# Nanobody substitutions against a SufE family protein

The nanobody covers a mostly helical surface of its target, a SufE family protein, where acidic side chains and several arginines lie among hydrophobic residues. All structures and outcomes here are computed, and none is measured.

Target sequence: MTVEAPSSTIEEVIADLEEGFSLFDDWEDRYRYLMDMGRELPVLTPEEKVEANLVPGCQSRVWFVPTRDGDRLFFRINSDAAIVQGLMALVLRVFNGRTAEEIREADPNFLQRLGLGEHISLSRRNGVASVLARIQAAARG

Starting nanobody: QLQLVESGGGLVQAGGSMRLSCAASRNVDFPVTGWHRQAPGKQRELVAKIYYGEPSYADSVKGRFTISRDNTKNTVYLQMNSLKVEDTAVYYCAAVLSSTYHAYWGQGTQVTVSS

Modelled complex:
């Protein structure tokens, strides 16, 4: 399969996600929506779900597999916790297929813009921060 | 290009009824769909939605408005009964496409409730 560059900017994707979450007025429905997005992530292979690919500092297990195609970075991410899997789906919608420059310029607080920051536990917010740090590190290297 | 097209708006006297329709331009699955409204000088607010078949309503319209869906026509309806002047607004249809989670919005239809 050919992997393609995104047709929308990071800011356009974040704005689209904001609009999607605005369809909901309570947290149960926002959580369901988030977890539904996570269920659609590609499942990592057993060869990818290895200790070397685990993100340190996450309370749940998060596997992180970066690749490059030219000047663009691609990520395959899974978690064994449904809400974290949903958060990874958001992260991938924003960052997958971006150049290093685009990744470095992204708004680090986009989850707050989506109205999710106050309703996600501190440990889960810290886990997302660890994944974002690895994405930023991949963009440098 | 996928579009949501609202119809059914217009002028109605207080106490009257009106039905809004929202048709998708292609036959696609929208597991989340709903109606929002924006009155002059106010922020857009959710009026009613269907989440995977489960309807819910804003407190201000409960008992007066009913959201429904005809999957064979890819159309969502908002039946508005016992209309009040306060219901005057532009009504927007919105939906989320299941395959991409991309949100779609219609252009809006004006509902004006006169006393």
């Amino acid at each position: 399969m050919t992997v393609e560059a995104p047709s929308s900017t990071i800011e356009e994707v974040i704005a689209d996600l904001e609009e999607g979450f605005s369809l909901f007025d309570d947290w149960e429905d926002r959580y369901r929506y988030l977890m539904d997005m996570g269920r659609e992530l590609p499942v990592l292979t057993p060869e990818e779900k290895v200790e070397a690919n685990l993100v340190p500092g996450c309370q749940s297990r998060v596997w992180f597999v970066p690749t490059r195609d030219g000047d663009r970075l691609f990520f395959r991410i899974n978690s064994d916790a449904a809400i974290v899997q949903g958060l990874m789906a958001l992260v991938l919608r924003v960052f997958n297929g971006r150049t290093a420059e685009e990744i470095r310029e992204a708004d680090p607080n986009f989850l707050q813009r989506l109205g999710l920051g106050e309703h996600i536990s501190l440990s889960r917010r810290n886990g997302v921060a660890s994944v974002l740090a690895r994405i930023q590190a991949a963009a440098r290297g | 290009q996928l579009q949501l097209v609202e119809s059914g708006g217009g002028l109605v006297q207080a106490g009257g009824s009106m039905r809004l329709s929202c048709a998708a331009s292609r036959n696609v699955d929208f597991p989340v769909t709903g109606w929002h409204r924006q009155a002059p000088g106010k922020q857009r607010e959710l009026v009613a939605k269907i989440y995977y078949g489960e309807p819910s309503y804003a407190d201000s319209v409960k008992g007066r408005f009913t959201i429904s869906r005809d999957n064979t026509k890819n159309t969502v309806y908002l039946q508005m009964n016992s209309l009040k002047v306060e219901d005057t607004a532009v009504y927007y249809c919105a939906a989320v496409l299941s395959s991409t989670y991309h949100a779609y919005w219609g252009q809006g239809t004006q509902v004006t409730v006169s006393s």

Numbering is sequential along each chain, with no antibody scheme. Residues belong to the nanobody unless identified as the target's. Each design modifies the baseline, the best design so far.

## Design 1: Thr33 to Val

With Thr33 changed to Val, predicted binding is essentially unaffected. This CDR1 threonine has no steady target contact, and the variant cannot be placed reliably. Thr33 stays.

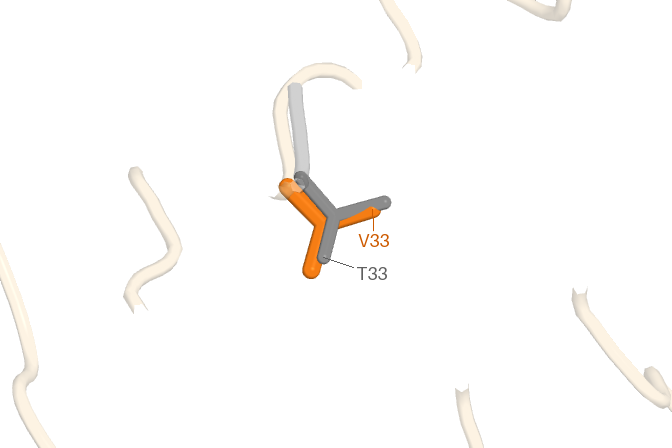
Thr33 to Val, with the old side chain gray and the new one orange; target residues, blue in close-ups, are too distant to appear. Dashes in these pictures mark polar contacts in a single prediction; the text follows the consensus of the predictions, so the two can differ.

## Design 2: His102 to Asn

His102 to Asn is expected to leave binding about as tight. In CDR3, histidine touches and hydrogen-bonds to target Asp16. The variant's pose is too uncertain to show whether asparagine does likewise, and His102 stays.

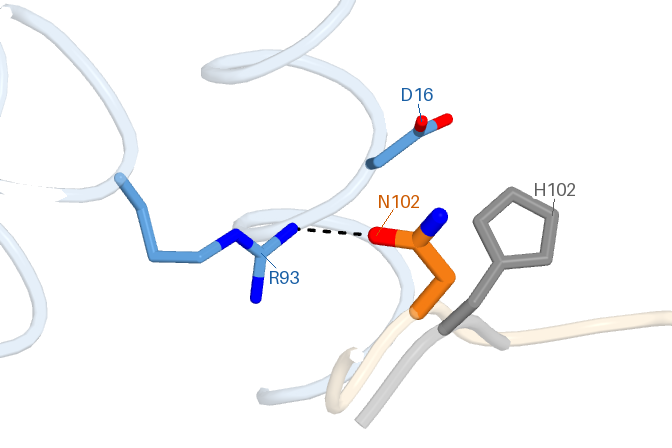
His102 to Asn, with target Asp16 and Arg93.

## Design 3: Glu54 to Trp

Predicted binding after Glu54 to Trp is worse than the baseline's. The CDR2 glutamate forms a salt bridge with target Arg32. No reliable pose emerges, but losing that charge pairing is a plausible cause.

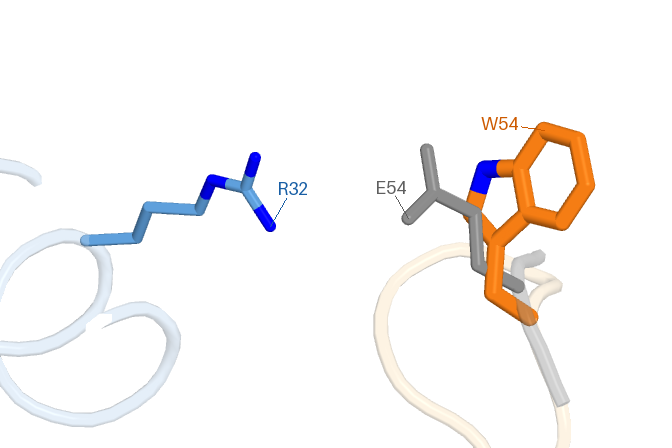
Glu54 to Trp, with target Arg32.

## Design 4: Glu54 to Tyr

For Glu54 to Tyr, the prediction is reduced binding. The pose is again uncertain. Neither aromatic replacement offers target Arg32 a negative charge, which suggests that the salt bridge matters. Glu54 stays.

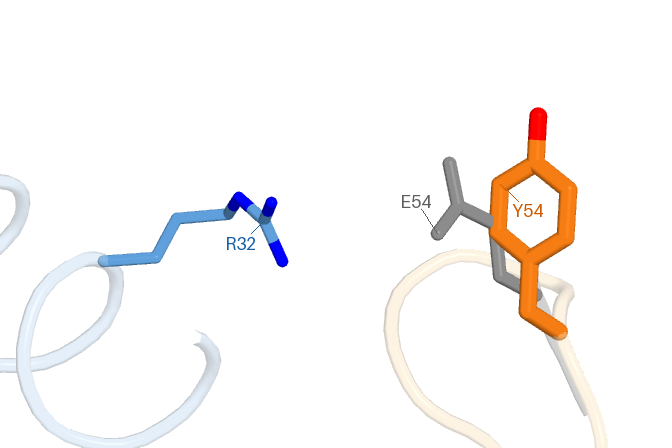
Glu54 to Tyr, with target Arg32.

## Design 5: Lys49 to Ser and Tyr101 to Leu

Lys49 to Ser with Tyr101 to Leu seems unfavorable to modelled binding. Lys49 lies against target Phe24 and forms a salt bridge with target Asp29. Tyr101 meets the target's Tyr33, Asp36, Met37 and Glu40 through packing and hydrogen bonds. Losing either the charge or the ring could hurt, but the variant has no dependable pose. Neither substitution is kept.

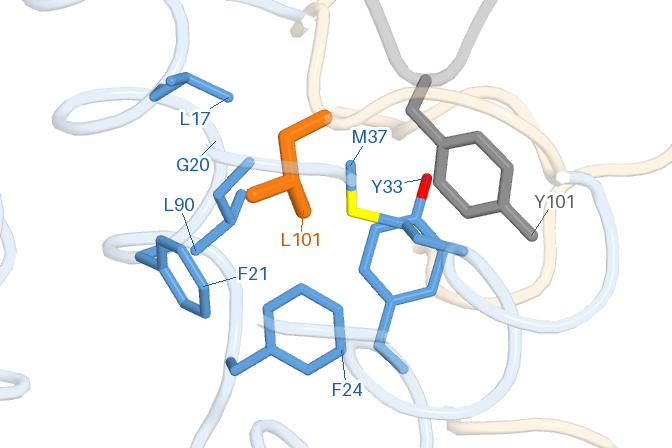
Tyr101 to Leu, with target residues including Leu17, Phe24, Tyr33 and Met37.

## Design 6: Thr100 to Asn

According to the model, Thr100 to Asn likely has little effect on binding. Both residues hydrogen-bond to target Arg93 through their own backbone, which may explain the tolerance. Thr100 stays.

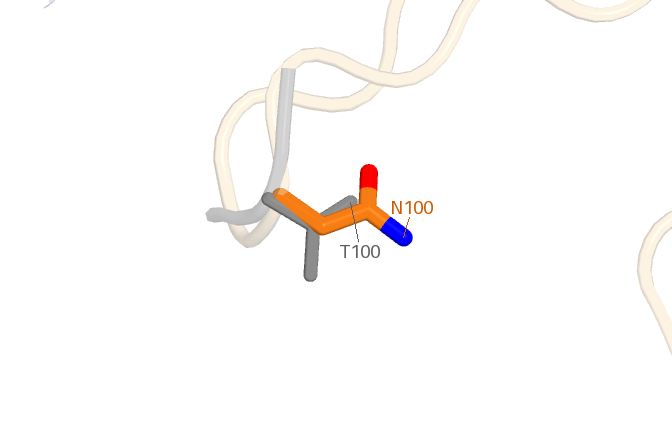
Thr100 to Asn, with no target residue near enough to draw.

## Design 7: Tyr52 to Arg and Tyr101 to Phe

With Tyr52 to Arg and Tyr101 to Phe, predicted binding is better. Where Tyr52 only rests against target Asp36, arginine forms a salt bridge, despite nearby positive charges on the target's Arg32 and Arg39. Phe101 loses tyrosine's hydrogen bonds but keeps its packing partners, so the hydroxyl appears dispensable.

Val32 also gains contact with target Leu23, and Tyr51 with target Asp29. Neither substitution can be credited alone, and both enter the baseline.

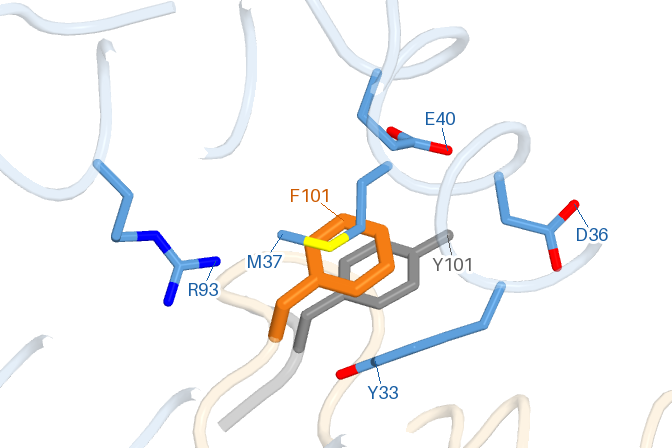
Tyr101 to Phe, with target Tyr33, Asp36, Met37, Glu40 and Arg93.

## Design 8: Phe101 to Met and Ala103 to Arg

Phe101 to Met with Ala103 to Arg is expected to leave binding far weaker. The pair removes the ring beside target Tyr33 and Met37, and enlarges an alanine that touches target Glu19 and hydrogen-bonds through its backbone to target Asp16. Without a trustworthy pose, lost packing and crowding are only possibilities.

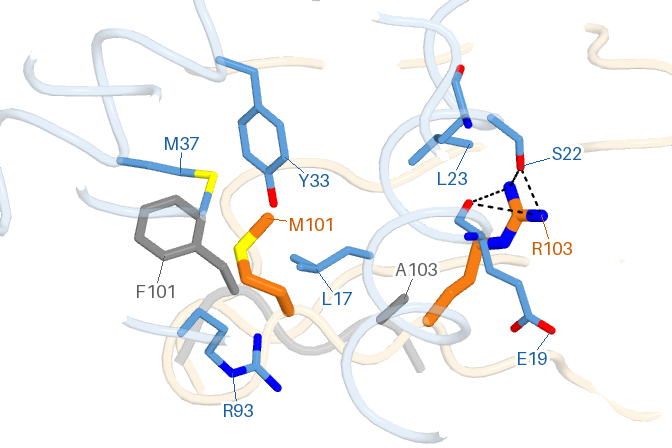
Phe101 to Met and Ala103 to Arg, with target residues including Glu19, Tyr33 and Met37.

## Design 9: Ala95 to Leu and Phe101 to Leu

Computed binding after Ala95 to Leu and Phe101 to Leu is worse than the baseline's. Ala95 only grazes target Leu23, whereas Phe101 packs broadly. Leucine may replace that flat ring poorly, but the pose is unresolved and either substitution could be responsible.

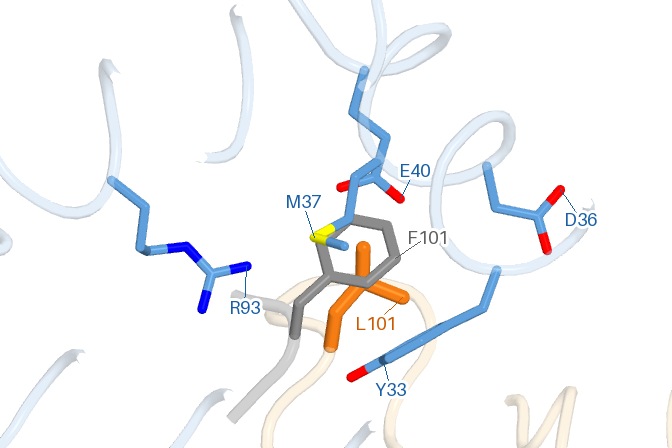
Phe101 to Leu, with target Tyr33, Asp36, Met37, Glu40 and Arg93.

## Design 10: Lys49 to His

For Lys49 to His, the prediction is weaker binding. In this baseline, lysine lies against target Phe24 and forms salt bridges with target Asp25 and Asp29. Histidine merely brushes these residues and target Leu23. Shorter and mostly neutral, it probably suits this acidic patch less well.

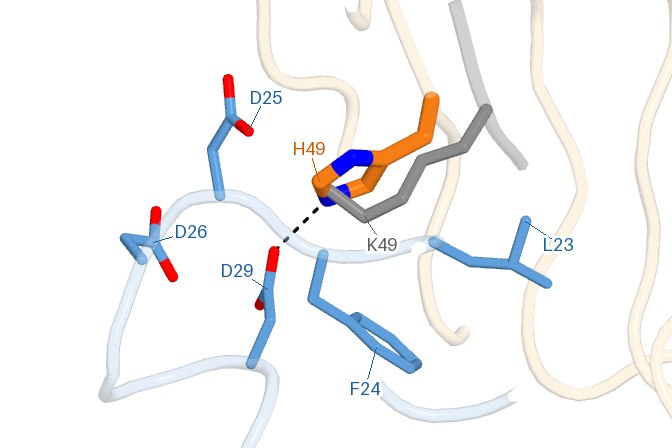
Lys49 to His, with target Leu23, Phe24, Asp25, Asp26 and Asp29.

## Design 11: Tyr51 to Asn

Placed in the baseline, Tyr51 to Asn seems unfavorable to predicted binding. The CDR2 tyrosine fits against the target's Phe24, Asp29, Arg32 and Tyr33, hydrogen-bonding to the backbone of the last two and to target Asp36. Asparagine offers only a hydrogen bond to target Asp29. Val32, Leu46 and Phe101 also lose contacts, suggesting that the tyrosine helps seat the wider interface.

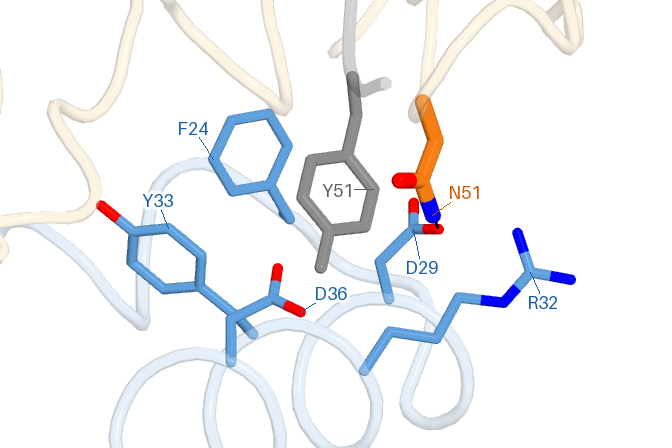
Tyr51 to Asn, with target Phe24, Asp29, Arg32, Tyr33 and Asp36.

## Design 12: Phe101 to Ile and Ala103 to His

According to the model, Phe101 to Ile with Ala103 to His likely diminishes binding greatly. As in design 8, the ring is lost while bulk is added beside target Glu19. No convincing pose results, and the two effects cannot be separated.

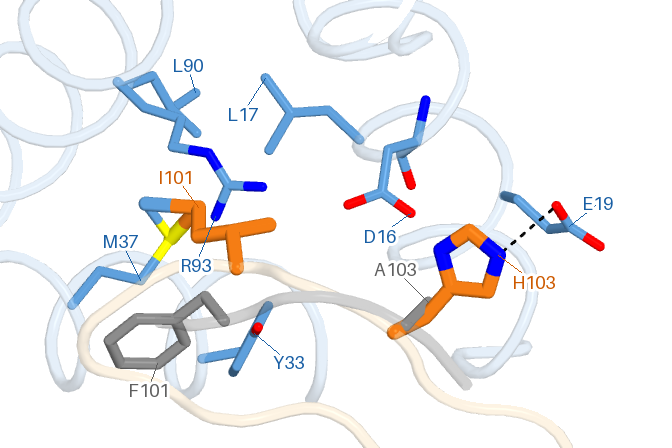
Phe101 to Ile and Ala103 to His, with target residues including Asp16, Glu19, Tyr33 and Met37.

## Design 13: Thr33 to Val

With Thr33 changed to Val in the current baseline, predicted binding is better. Threonine has no steady contact, while valine lightly touches target Leu23, which Leu46 now also meets. Exchanging a hydroxyl for a methyl may suit this hydrophobic spot. The same substitution is neutral in design 1, so its benefit apparently depends on Arg52, Phe101 or both. Val33 joins the baseline.

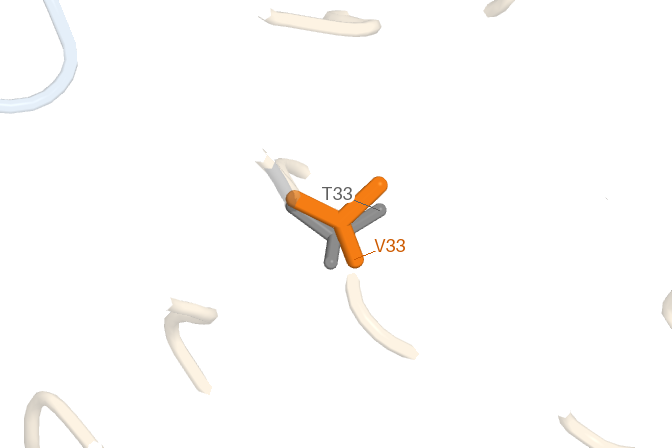
Thr33 to Val, with no target residue near enough to draw.

## Design 14: Phe101 to Val

Phe101 to Val is expected to leave the nanobody binding less tightly. On the target, valine keeps Tyr33 and Met37 and reaches Leu17, but loses Asp36 and Glu40. Val32 and Leu46 lose target Leu23 as Trp105 gains it, and His36 loses its hydrogen bond to the backbone of target Ser22. This single substitution suggests that the ring's breadth matters beyond hydrophobicity.

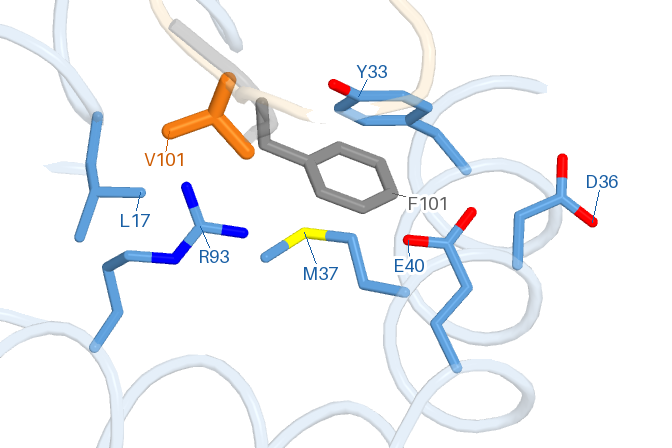
Phe101 to Val, with target residues including Leu17, Tyr33, Asp36, Met37 and Glu40.

## Design 15: Tyr51 to Ile

Predicted binding after Tyr51 to Ile is far worse than the baseline's. The variant cannot be placed with confidence, but isoleucine lacks both the ring that meets target Phe24 and Tyr33 and a hydrogen-bonding hydroxyl. Together with design 11, this suggests that neither polarity nor hydrophobicity alone suffices.

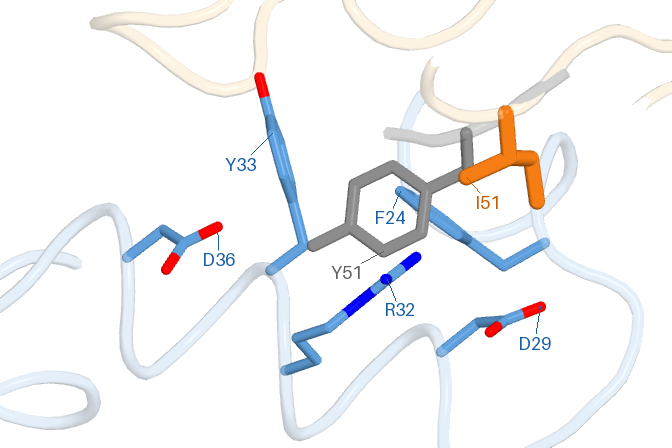
Tyr51 to Ile, with target Phe24, Asp29, Arg32, Tyr33 and Asp36.

## Design 16: Val32 to Ile

For Val32 to Ile, the prediction is reduced binding. Both side chains sit against target Leu23 and Phe24, so their direct contacts do not explain it. Leu46 loses target Leu23, and Trp105 shifts its packing there from target Glu19, hinting that the extra bulk disturbs the fit.

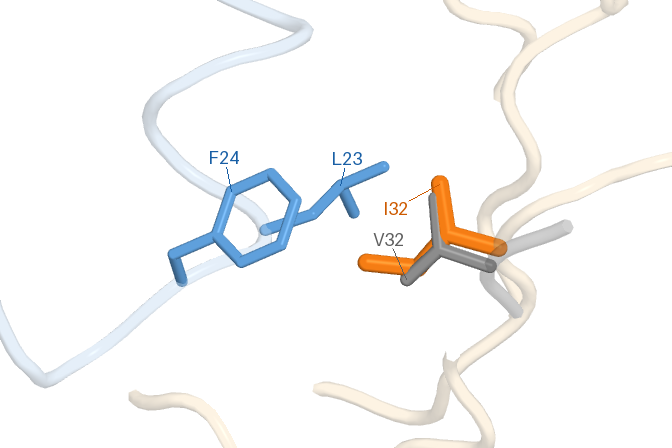
Val32 to Ile, with target Leu23 and Phe24.

## Design 17: Pro31 to Lys

Placed in the baseline, Pro31 to Lys seems strongly favorable to predicted binding. The CDR1 proline makes no lasting contact. Lysine lies along target Tyr33 and Asp36 and forms a salt bridge with the latter, while Arg52 gains packing against target Arg32. Lysine's reach and positive charge plausibly put an unused position to work. Lys31 joins the baseline.

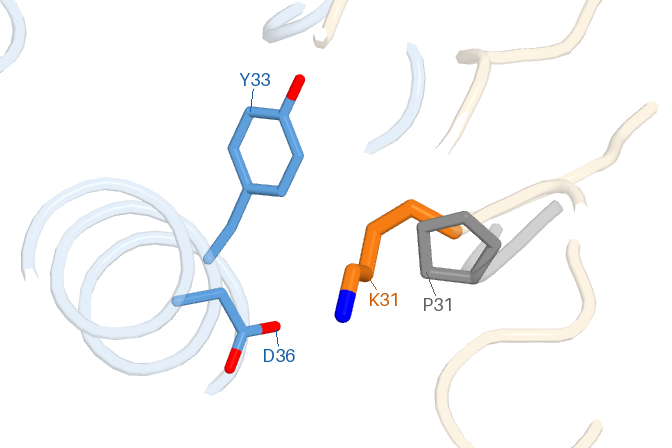
Pro31 to Lys, with target Tyr33 and Asp36.

## Design 18: Val32 to Leu and Ala95 to Tyr

According to the model, Val32 to Leu with Ala95 to Tyr likely diminishes binding greatly. Leu32 still meets target Leu23 and Phe24, but Tyr95 loses alanine's faint touch on target Leu23 and finds no steady partner. His36 separates from target Ser22, and Ala103 from target Glu19. Added bulk at either position may shift the nanobody, and neither substitution is kept.

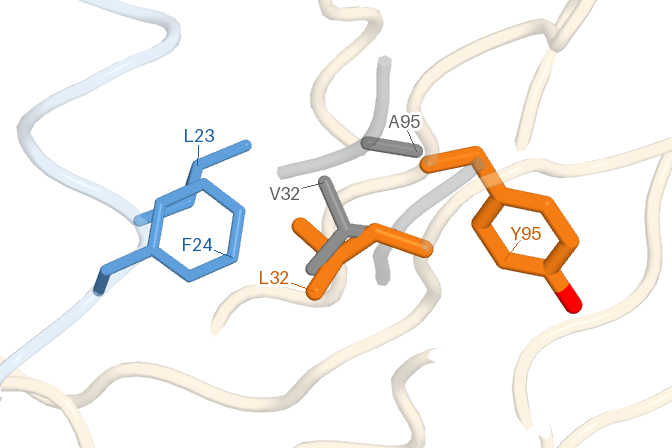
Val32 to Leu and Ala95 to Tyr, with target Leu23 and Phe24.

## The resulting nanobody

Design 17 is the best overall, carrying Pro31 to Lys, Thr33 to Val, Tyr52 to Arg and Tyr101 to Phe. Its interface is modelled with confidence, and its predicted binding is far better than the starting nanobody's.

Final sequence: QLQLVESGGGLVQAGGSMRLSCAASRNVDFKVVGWHRQAPGKQRELVAKIYRGEPSYADSVKGRFTISRDNTKNTVYLQMNSLKVEDTAVYYCAAVLSSTFHAYWGQGTQVTVSS

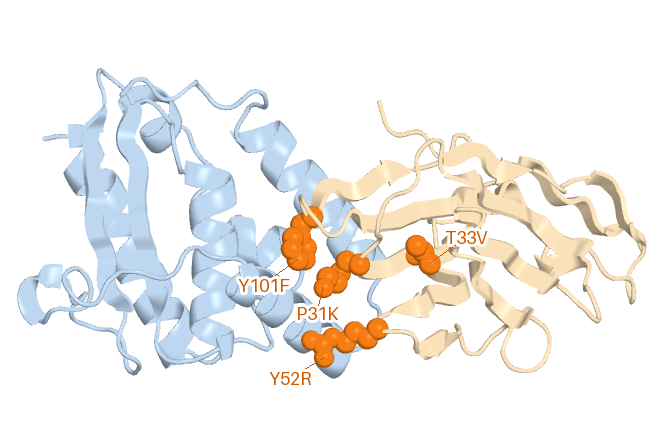
The whole final complex, with the target pale blue, the nanobody pale orange and the substituted side chains as orange spheres.

## What this target wants from a binder

The predictions favor aromatic rings around target Tyr33: tyrosine at 51 for packing and hydrogen bonds, and phenylalanine at 101 for broad packing. They also favor matched charges, with Lys31 and Arg52 at target Asp36, Lys49 at the target's Asp25, Asp26 and Asp29, and Glu54 at target Arg32. Near target Leu23, compact valines at 32 and 33 do best, the latter once Arg52 and Phe101 are present. Positions 100 and 102 each tolerate asparagine in the starting nanobody.

The predictions argue against removing the charges at 49 and 54, replacing the rings at 51 and 101 with nonaromatic side chains, or enlarging Val32. Alanine looks safest at 95 and 103, although larger residues there appear only alongside other substitutions.